Reshaping a minibinder for a bacterial DUF3768 domain-containing protein

The starting design is an 84-residue minibinder: QKEKSLVQQFREKYDEQRANRGENGPEERRELLENMGFVYVPDDPESAKEFVRYLQRLLIQAIERGSSPEIIKIIIEMIASFFQ

Its target is a bacterial DUF3768 domain-containing protein: MSTSPTLAQINDAFRARIGVPTFGDAIPGRFVFTQSIQALSPEAQIELWVLVRDFDDFSEDNDPYGEHDFGAIEHPEAGTVFWKIDYYDPTLSIGSEDPLDLSKTCRVLTVLLAEEW

Predicted structure:
């Protein structure tokens, strides 16, 4: 029995809160659609929120360390869309010292078009 | 030897950015802020209200565009989850 969660478990739990209310138990962070994603049709925006929330297509190619921190989605309107989780300190100033320590980490999940990267 | 896929290329870029975040954090934060369209912050009541307003706007647009019943249902269920 594990005595602490893995990064993958924490990141999955974080991602599962897209579009879901929290009751004081949220993993610290924020979810970001870029301006280009917000310019898509309402259908595409909703589909992308759902596809990111429910993403489970991890492979050795996109997830070589098993952290569940990055993914790619092919969408008929948007083309190739990436999501990624970045680990910052609580003030969003520098990288987190320890992504397993929620008191020292603010997660930023960004959904963006391939061309924006 | 396999040619690197687009996904593999971007995974490598992501890894490089993470490895350099101690030095490049302020620049990465600036780029994030410049590209922000919409932000949702869990456990923030004002952010939850804004997210519901965003979903309500999408719902109106989806209805006006004749989106599938499945898309409309998803939007309605997401909105409803904030009023339990």
């Amino acid at each position: 029995m594990s005595t602490s969660p893995t990064l993958a478990q924490i990141n999955d739990a974080f991602r599962a809160r897209i579009g879901v209310p929290t009751f004081g138990d949220a993993i610290p962070g924020r979810f970001v659609f870029t301006q280009s994603i917000q310019a898509l049709s309402p259908e595409a925006q909703i589909e992308l929120w759902v596809l990111v929330r429910d993403f489970d297509d991890f492979s050795e190619d996109n997830d070589p360390y098993g952290e569940h921190d990055f993914g790619a989605i092919e969408h008929p309107e948007a083309g190739t869309v990436f999501w990624k989780i970045d680990y910052y300190d609580p003030t969003l100033s520098i990288g987190s010292e320890d992504p397993l320590d929620l008191s020292k980490t603010c997660r930023v999940l960004t959904v963006l078009l391939a061309e924006e990267w | 030897q396999k040619e690197k896929s687009l996904v593999q290329q971007f995974r490598e870029k992501y890894d490089e950015q993470r490895a350099n975040r101690g030095e490049n954090g302020p620049e990465e934060r600036r780029e994030l802020l410049e590209n922000m369209g919409f932000v949702y912050v869990p456990d923030d009541p004002e952010s939850a209200k804004e997210f519901v307003r965003y979903l309500q706007r999408l719902l109106i647009q989806a209805i006006e565009r004749g989106s599938s019943p499945e898309i409309i249902k998803i939007i309605i269920e997401m909105i409803a989850s904030f009023f339990q």

The binder's first helix lies across target Phe70 and Trp117, beside the acidic target Glu67 and Asp69. Its short strand pairs with target Phe31 and Phe33, and its other helices cover target Ile46 and Trp49. Nothing is measured in a lab: structures and outcomes alike are computed. Each round is compared with the working design, the best so far, and only improvements carry forward. Residues are the binder's unless marked as the target's.

1. Q: How do E28I, F51H and F82L affect binding? A: Predicted binding is impaired. In the third helix, Leu82 gives up most of phenylalanine's contact with target Gly19, Val20 and Pro21, and second-helix His51 also loses target Gly19. Uncovering this loop probably outweighs Ile28's closer fit against target Tyr88.

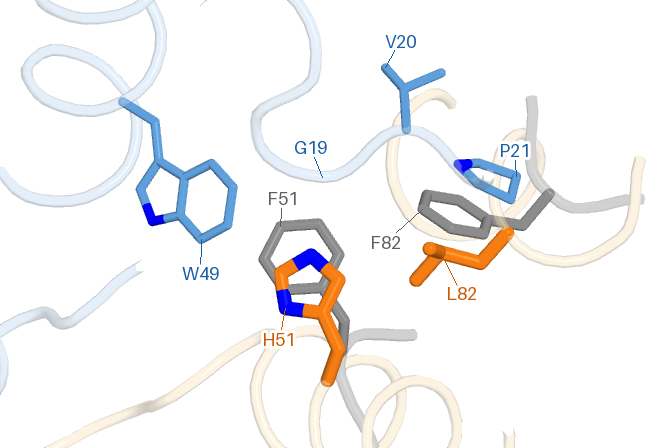
F82L and F51H, with old side chains gray, new ones orange, and target Gly19, Val20, Pro21 and Trp49 blue. Dashes in these pictures mark polar contacts in a single prediction; the text counts only contacts that most of the models share.

2. Q: Do L32F and F38L improve complementarity? A: No, modelled binding is essentially unchanged. Phe32 loses leucine's contact with target Val32, but Leu38 keeps the strand's backbone bond to target Phe33 and adds nonpolar contact with target Trp49, possibly compensating.

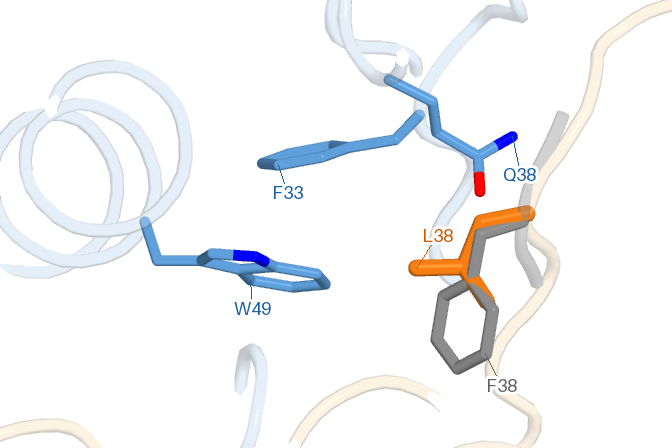
F38L beside target Phe33, Gln38 and Trp49.

3. Q: What happens with E28W and R29Q? A: Predicted binding stays about level. In the first helix, Gln29 trades arginine's hydrogen bond to the target Leu92 backbone for contact with target Tyr88, while Trp28 finds no lasting partner.

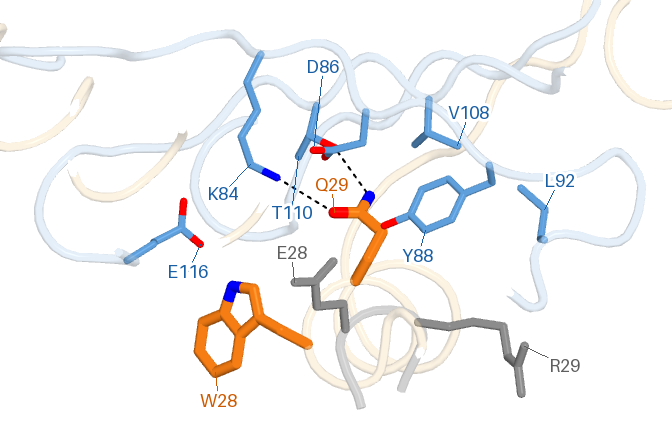
R29Q and E28W near target Tyr88 and Leu92.

4. Q: Would Y14H and F51M hurt binding? A: No, they are predicted to help, and both enter the working design. First-helix His14 keeps tyrosine's hydrogen bonds to target Asp69 and Ile85 with a smaller ring. Flexible, nonpolar Met51 still meets target Gly19 and Trp49. Gln17 gains a hydrogen bond to target Lys84, suggesting a better fit, though neither replacement can be credited alone.

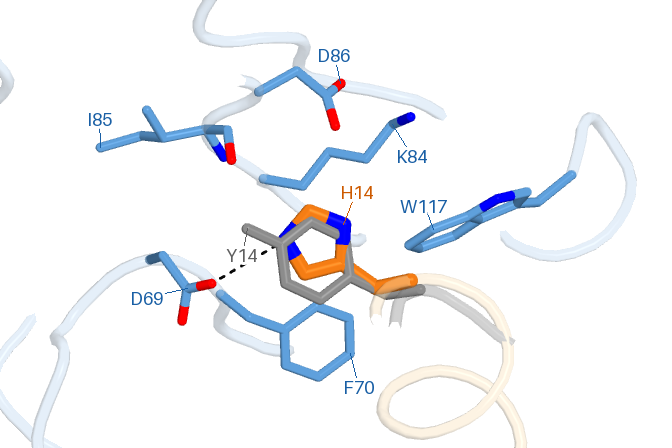
Y14H among target Asp69, Phe70, Lys84 and Trp117.

5. Q: What is the outcome of R18L and Y40E? A: Computed binding is severely impaired. Leu18 forfeits arginine's salt bridges to target Glu67 and Asp69. On the strand, Glu40 pairs with target Arg30 but abandons tyrosine's packing and hydrogen bonds with target Val20 and Phe31. Either loss could dominate.

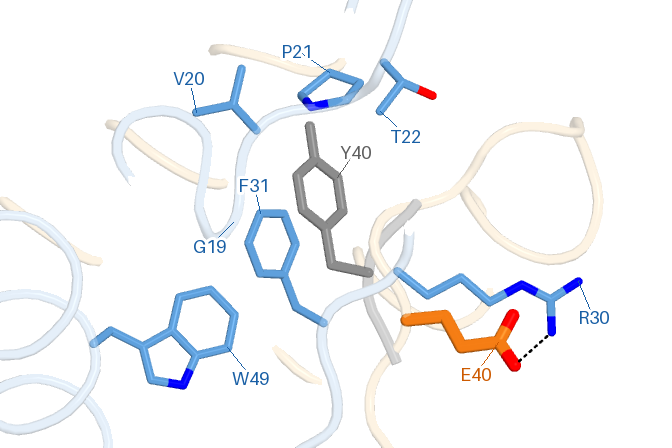
Y40E near target Val20, Arg30 and Phe31.

6. Q: Do F10K, G37A and V41D improve the fit? A: No, predicted binding hardly changes. First-helix Lys10 retains phenylalanine's aromatic neighbours and adds hydrogen bonds to the backbone of target Ala114 and Trp117. Asp41 forms a salt bridge with target Arg30. Losses, including Gly37's backbone bond to target Phe33, may offset these gains.

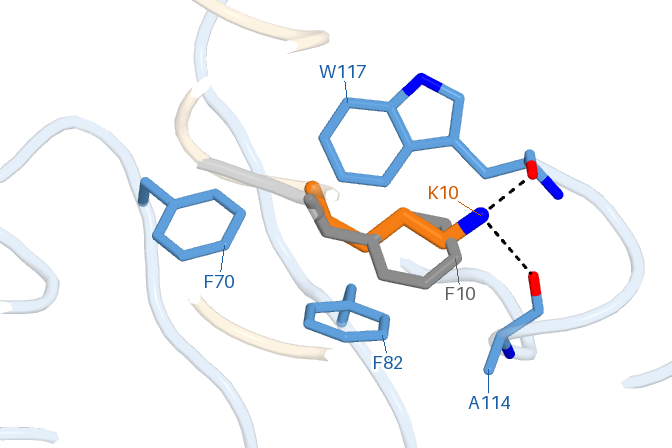
F10K among target Phe70, Phe82, Ala114 and Trp117.

7. Q: What follows from introducing F10S, L58I and S81T? A: Modelled binding roughly stays put. Ser10 still touches target Phe70, Phe82 and Trp117, so a ring seems dispensable here. Second-helix Ile58 loses target Gln45 but keeps its other neighbours, and Thr81 remains against target Pro21.

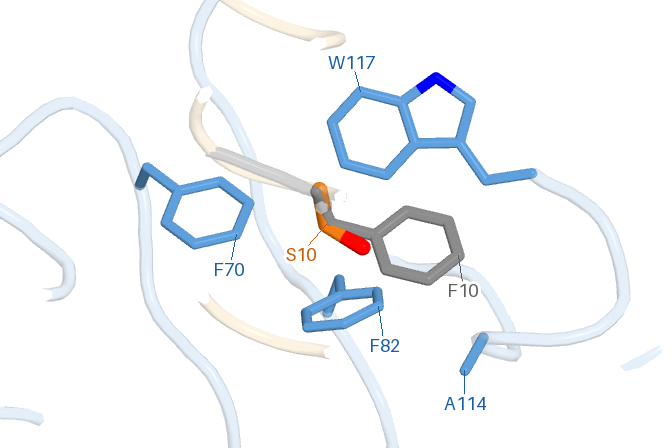
F10S beside target Phe70, Phe82 and Trp117.

8. Q: Would K13R, R29L and L55R weaken binding? A: Yes, they are predicted to. Arg13 and Leu29 preserve contact with target Trp117 and Leu92, respectively. Second-helix Arg55 only grazes the target, as leucine does. These contacts do not explain the decline, though Phe38 also loses target Trp49.

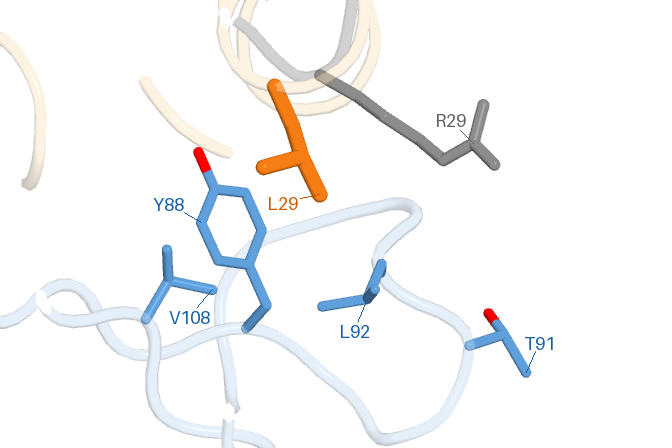
R29L near target Tyr88 and Leu92.

9. Q: How do Y40G, R57L and M78L fare? A: Predicted binding is impaired. Gly40 loses tyrosine's ring contacts and its hydrogen bonds to target Val20 and Phe31, and its flexibility may loosen the strand. This seems the likeliest cause, since position 57 is peripheral and Leu78 keeps methionine's contact with target Trp49.

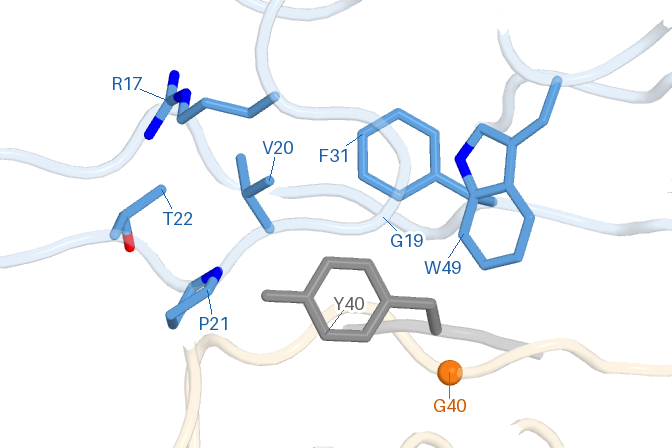
Y40G beside target Gly19, Val20 and Phe31.

10. Q: Do Q17E and S81R improve complementarity? A: No, computed binding is much the same. First-helix Glu17 turns a hydrogen bond with target Lys84 into a salt bridge, and third-helix Arg81 adds target Val20. Losses elsewhere, including Glu28's bond to target Tyr88, may cancel any benefit.

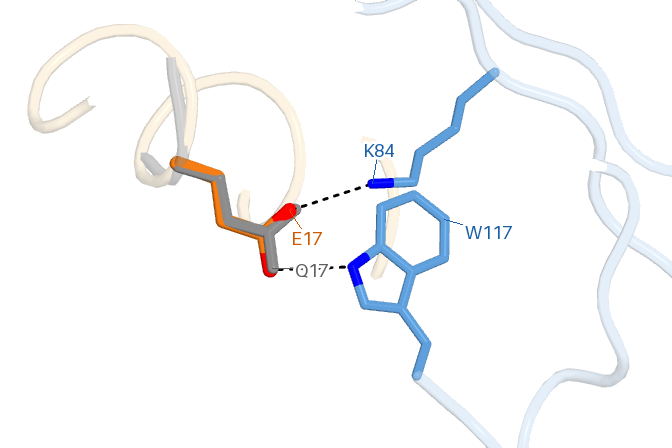
Q17E beside target Lys84 and Trp117.

11. Q: What happens with R18W, Y40I and R65P? A: Predicted binding decreases sharply. Replacing the arginines removes salt bridges to target Glu67, Asp69 and Glu43, and proline may distort the second helix. Ile40 still touches target Phe31 but lacks tyrosine's hydrogen bonds. Each could contribute.

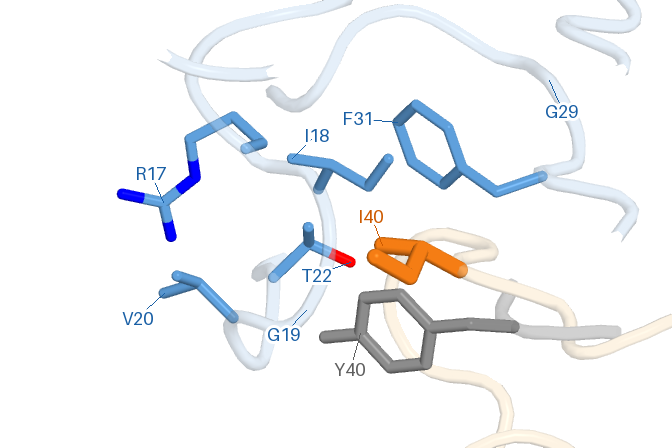
Y40I near target Gly19, Val20 and Phe31.

12. Q: Would P42V and M51P hurt binding? A: Yes, the predicted harm is large. Loop residue 42 shifts from target Phe31 to target Ala26, and Pro51 loses target Gly19 and Trp49. Lacking a backbone hydrogen-bond donor, proline may also unsettle the second helix.

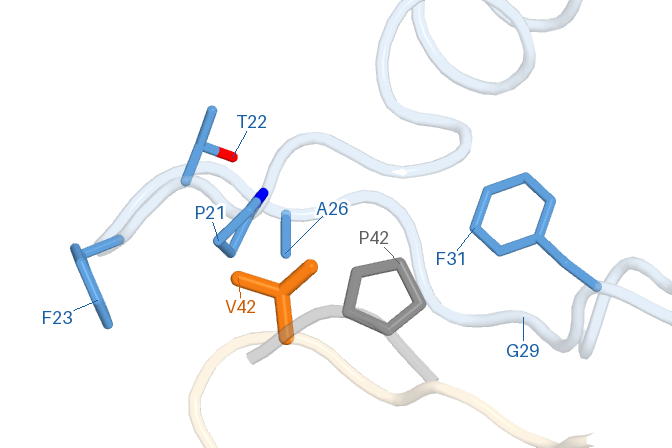
P42V near target Ala26 and Phe31.

13. Q: What is the outcome of F10M, V39L and V41F? A: Modelled binding is impaired. Met10 and Phe41 keep their predecessors' partners, but Leu39 slips from target Arg30 and Phe38 loses its backbone bond to target Phe33. Disturbed strand pairing is a plausible cause.

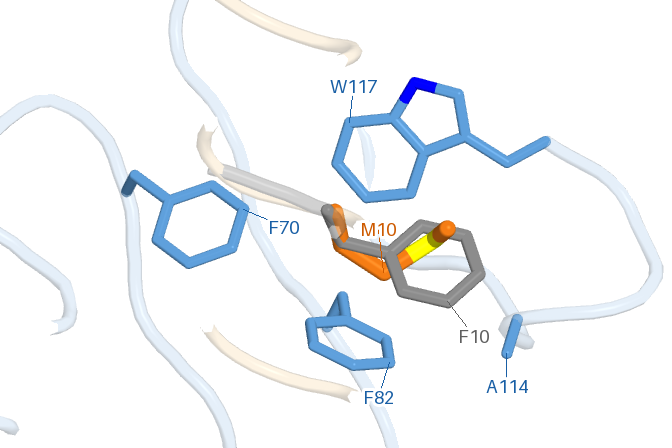
F10M among target Phe70, Phe82, Ala114 and Trp117.

14. Q: Do R29F, F38K and Q61A improve the fit? A: No, predicted binding worsens. Charged Lys38 maintains strand pairing but loses phenylalanine's contact with target Trp49, while short Ala61 scarcely reaches target Pro42. Phe29's added contact with target Tyr88 apparently cannot compensate.

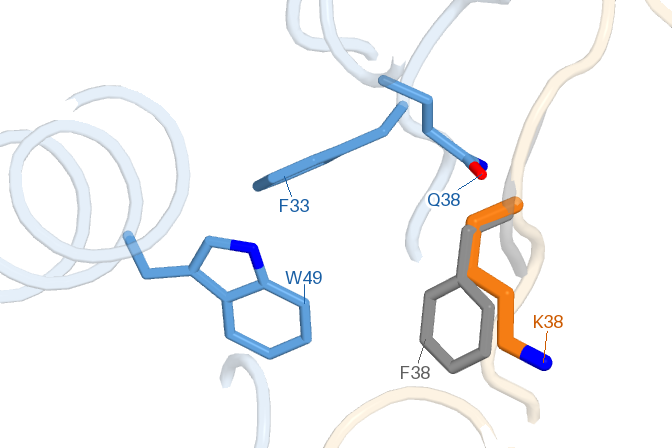
F38K beside target Phe33, Gln38 and Trp49.

15. Q: What follows from introducing V7A and G37Y? A: Computed binding decreases. First-helix Ala7 loses valine's contact with target Asn62. Tyr37 rests against target Val32, Phe33 and Thr34 without glycine's backbone bond, and neighbouring bonds to target Gln35 disappear, suggesting that its bulk displaces the loop.

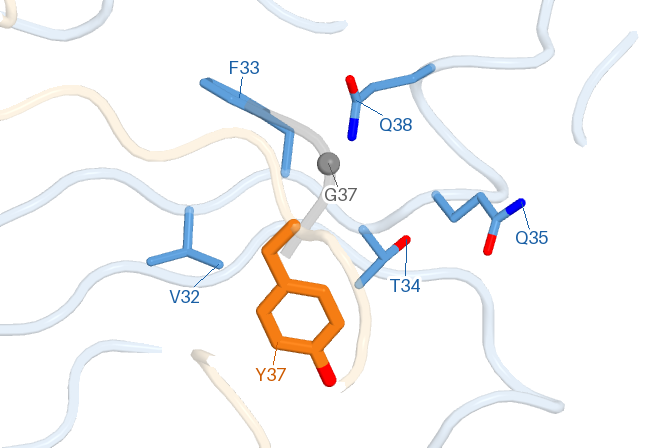
G37Y near target Val32, Phe33, Thr34 and Gln35.

16. Q: Would F10K, M36G and G37A weaken binding? A: No, they are expected to help, and all join the working design. Lys10 keeps phenylalanine's contacts and bonds to the backbone of target Ala114 and Trp117. Gly36 exchanges methionine's links to target Val32 and Gln35 for a backbone bond to target Gln38, while Ala37 loses its bond to target Phe33. Round 6 differs only in having V41D instead of M36G, so adding Gly36, keeping Val41 or both may matter.

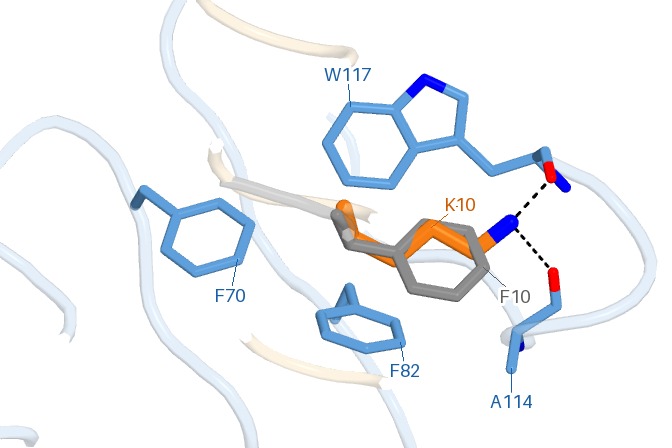
F10K beside target Phe70, Phe82, Ala114 and Trp117.

17. Q: How do P26I and S81R fare? A: Predicted binding is about unchanged. Unlike proline, first-helix Ile26 forms a backbone bond with target Ser93, and Arg81 keeps serine's contact with target Pro21. The added bond seems to contribute little.

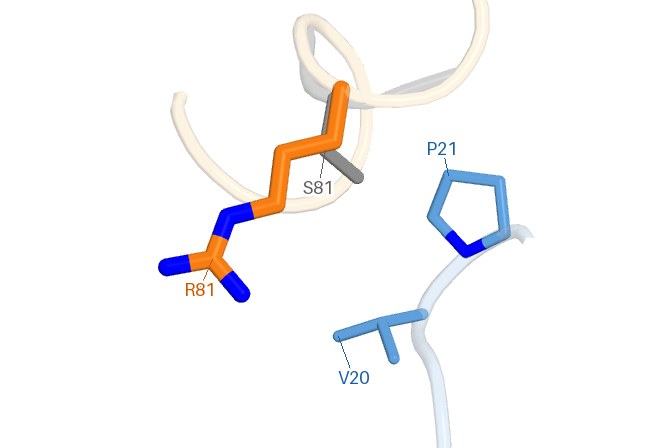
S81R beside target Val20 and Pro21.

18. Q: Do Q17E and P26I improve complementarity? A: No, modelled binding stays similar. Glu17 gains a salt bridge with target Lys84, perhaps offset by repulsion from target Asp86. Ile26 only brushes the target.

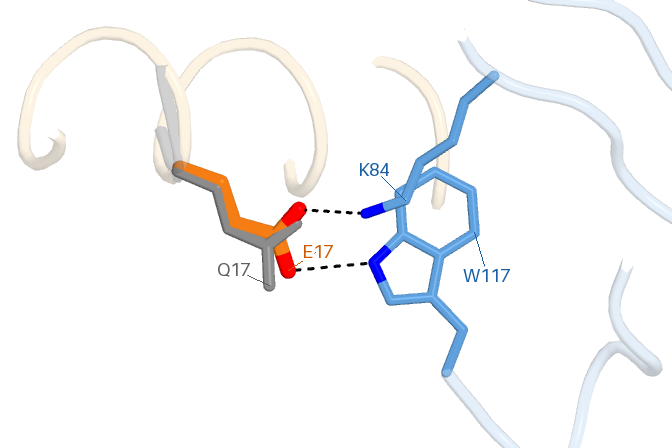
Q17E near target Lys84 and Trp117.

19. Q: What happens with Y40M and V41H? A: Predicted binding decreases. Met40 loses tyrosine's hydrogen bonds to target Val20 and Phe31, and His41 loosens valine's contact with target Arg30. Phe38's backbone bond also goes, suggesting that the strand peels away.

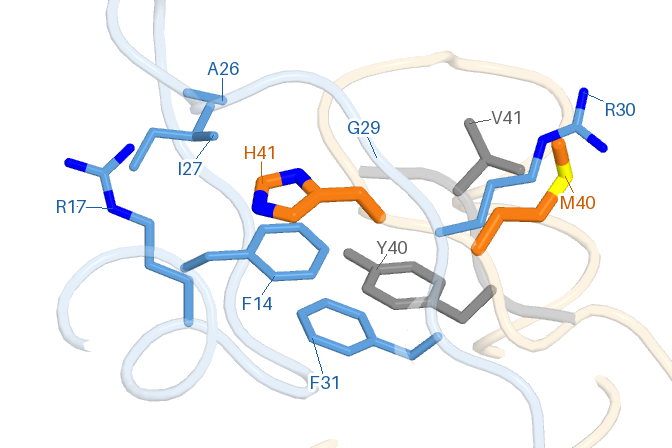
Y40M and V41H near target Gly29, Arg30 and Phe31.

The best design overall comes from round 16, carries F10K, Y14H, M36G, G37A and F51M, and is predicted to bind better than the start: QKEKSLVQQKREKHDEQRANRGENGPEERRELLENGAFVYVPDDPESAKEMVRYLQRLLIQAIERGSSPEIIKIIIEMIASFFQ

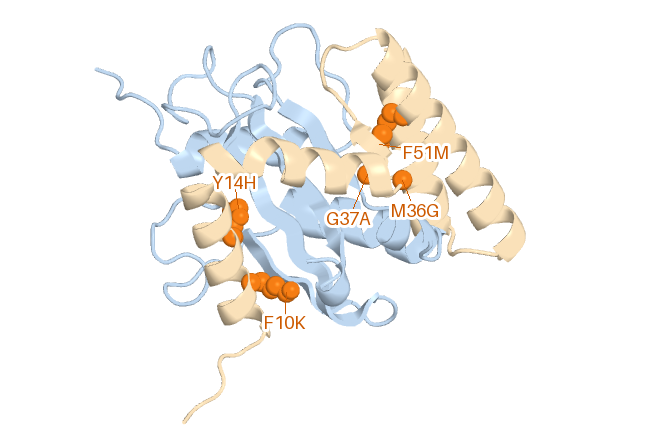
The final complex, with the target pale blue, the binder pale orange and side chains that differ from the start as orange spheres.

Because replacements come in groups, the lessons for single positions are inferences. The predictions favor a well-paired strand with tyrosine at 40, whose ring packs while its hydroxyl bonds to the target backbone; every round replacing it fares worse. Around it they favor nonpolar Phe or Leu at 38, valine at 39 and small residues at 36 and 37.

Along the first helix, they favor arginines at 11, 18 and 21 facing the target's acids, and hydrogen-bonding histidine at 14. Position 10 is tolerant, with lysine offering both packing and hydrogen bonds. Nonpolar Met51, Leu58 and Phe82 suit the surface around target Trp49, Ile46 and Pro21. The predictions discourage removing Arg18, placing proline within the second helix, adding bulk at 37 or rings at 41, and putting positive charge at 38 or 55.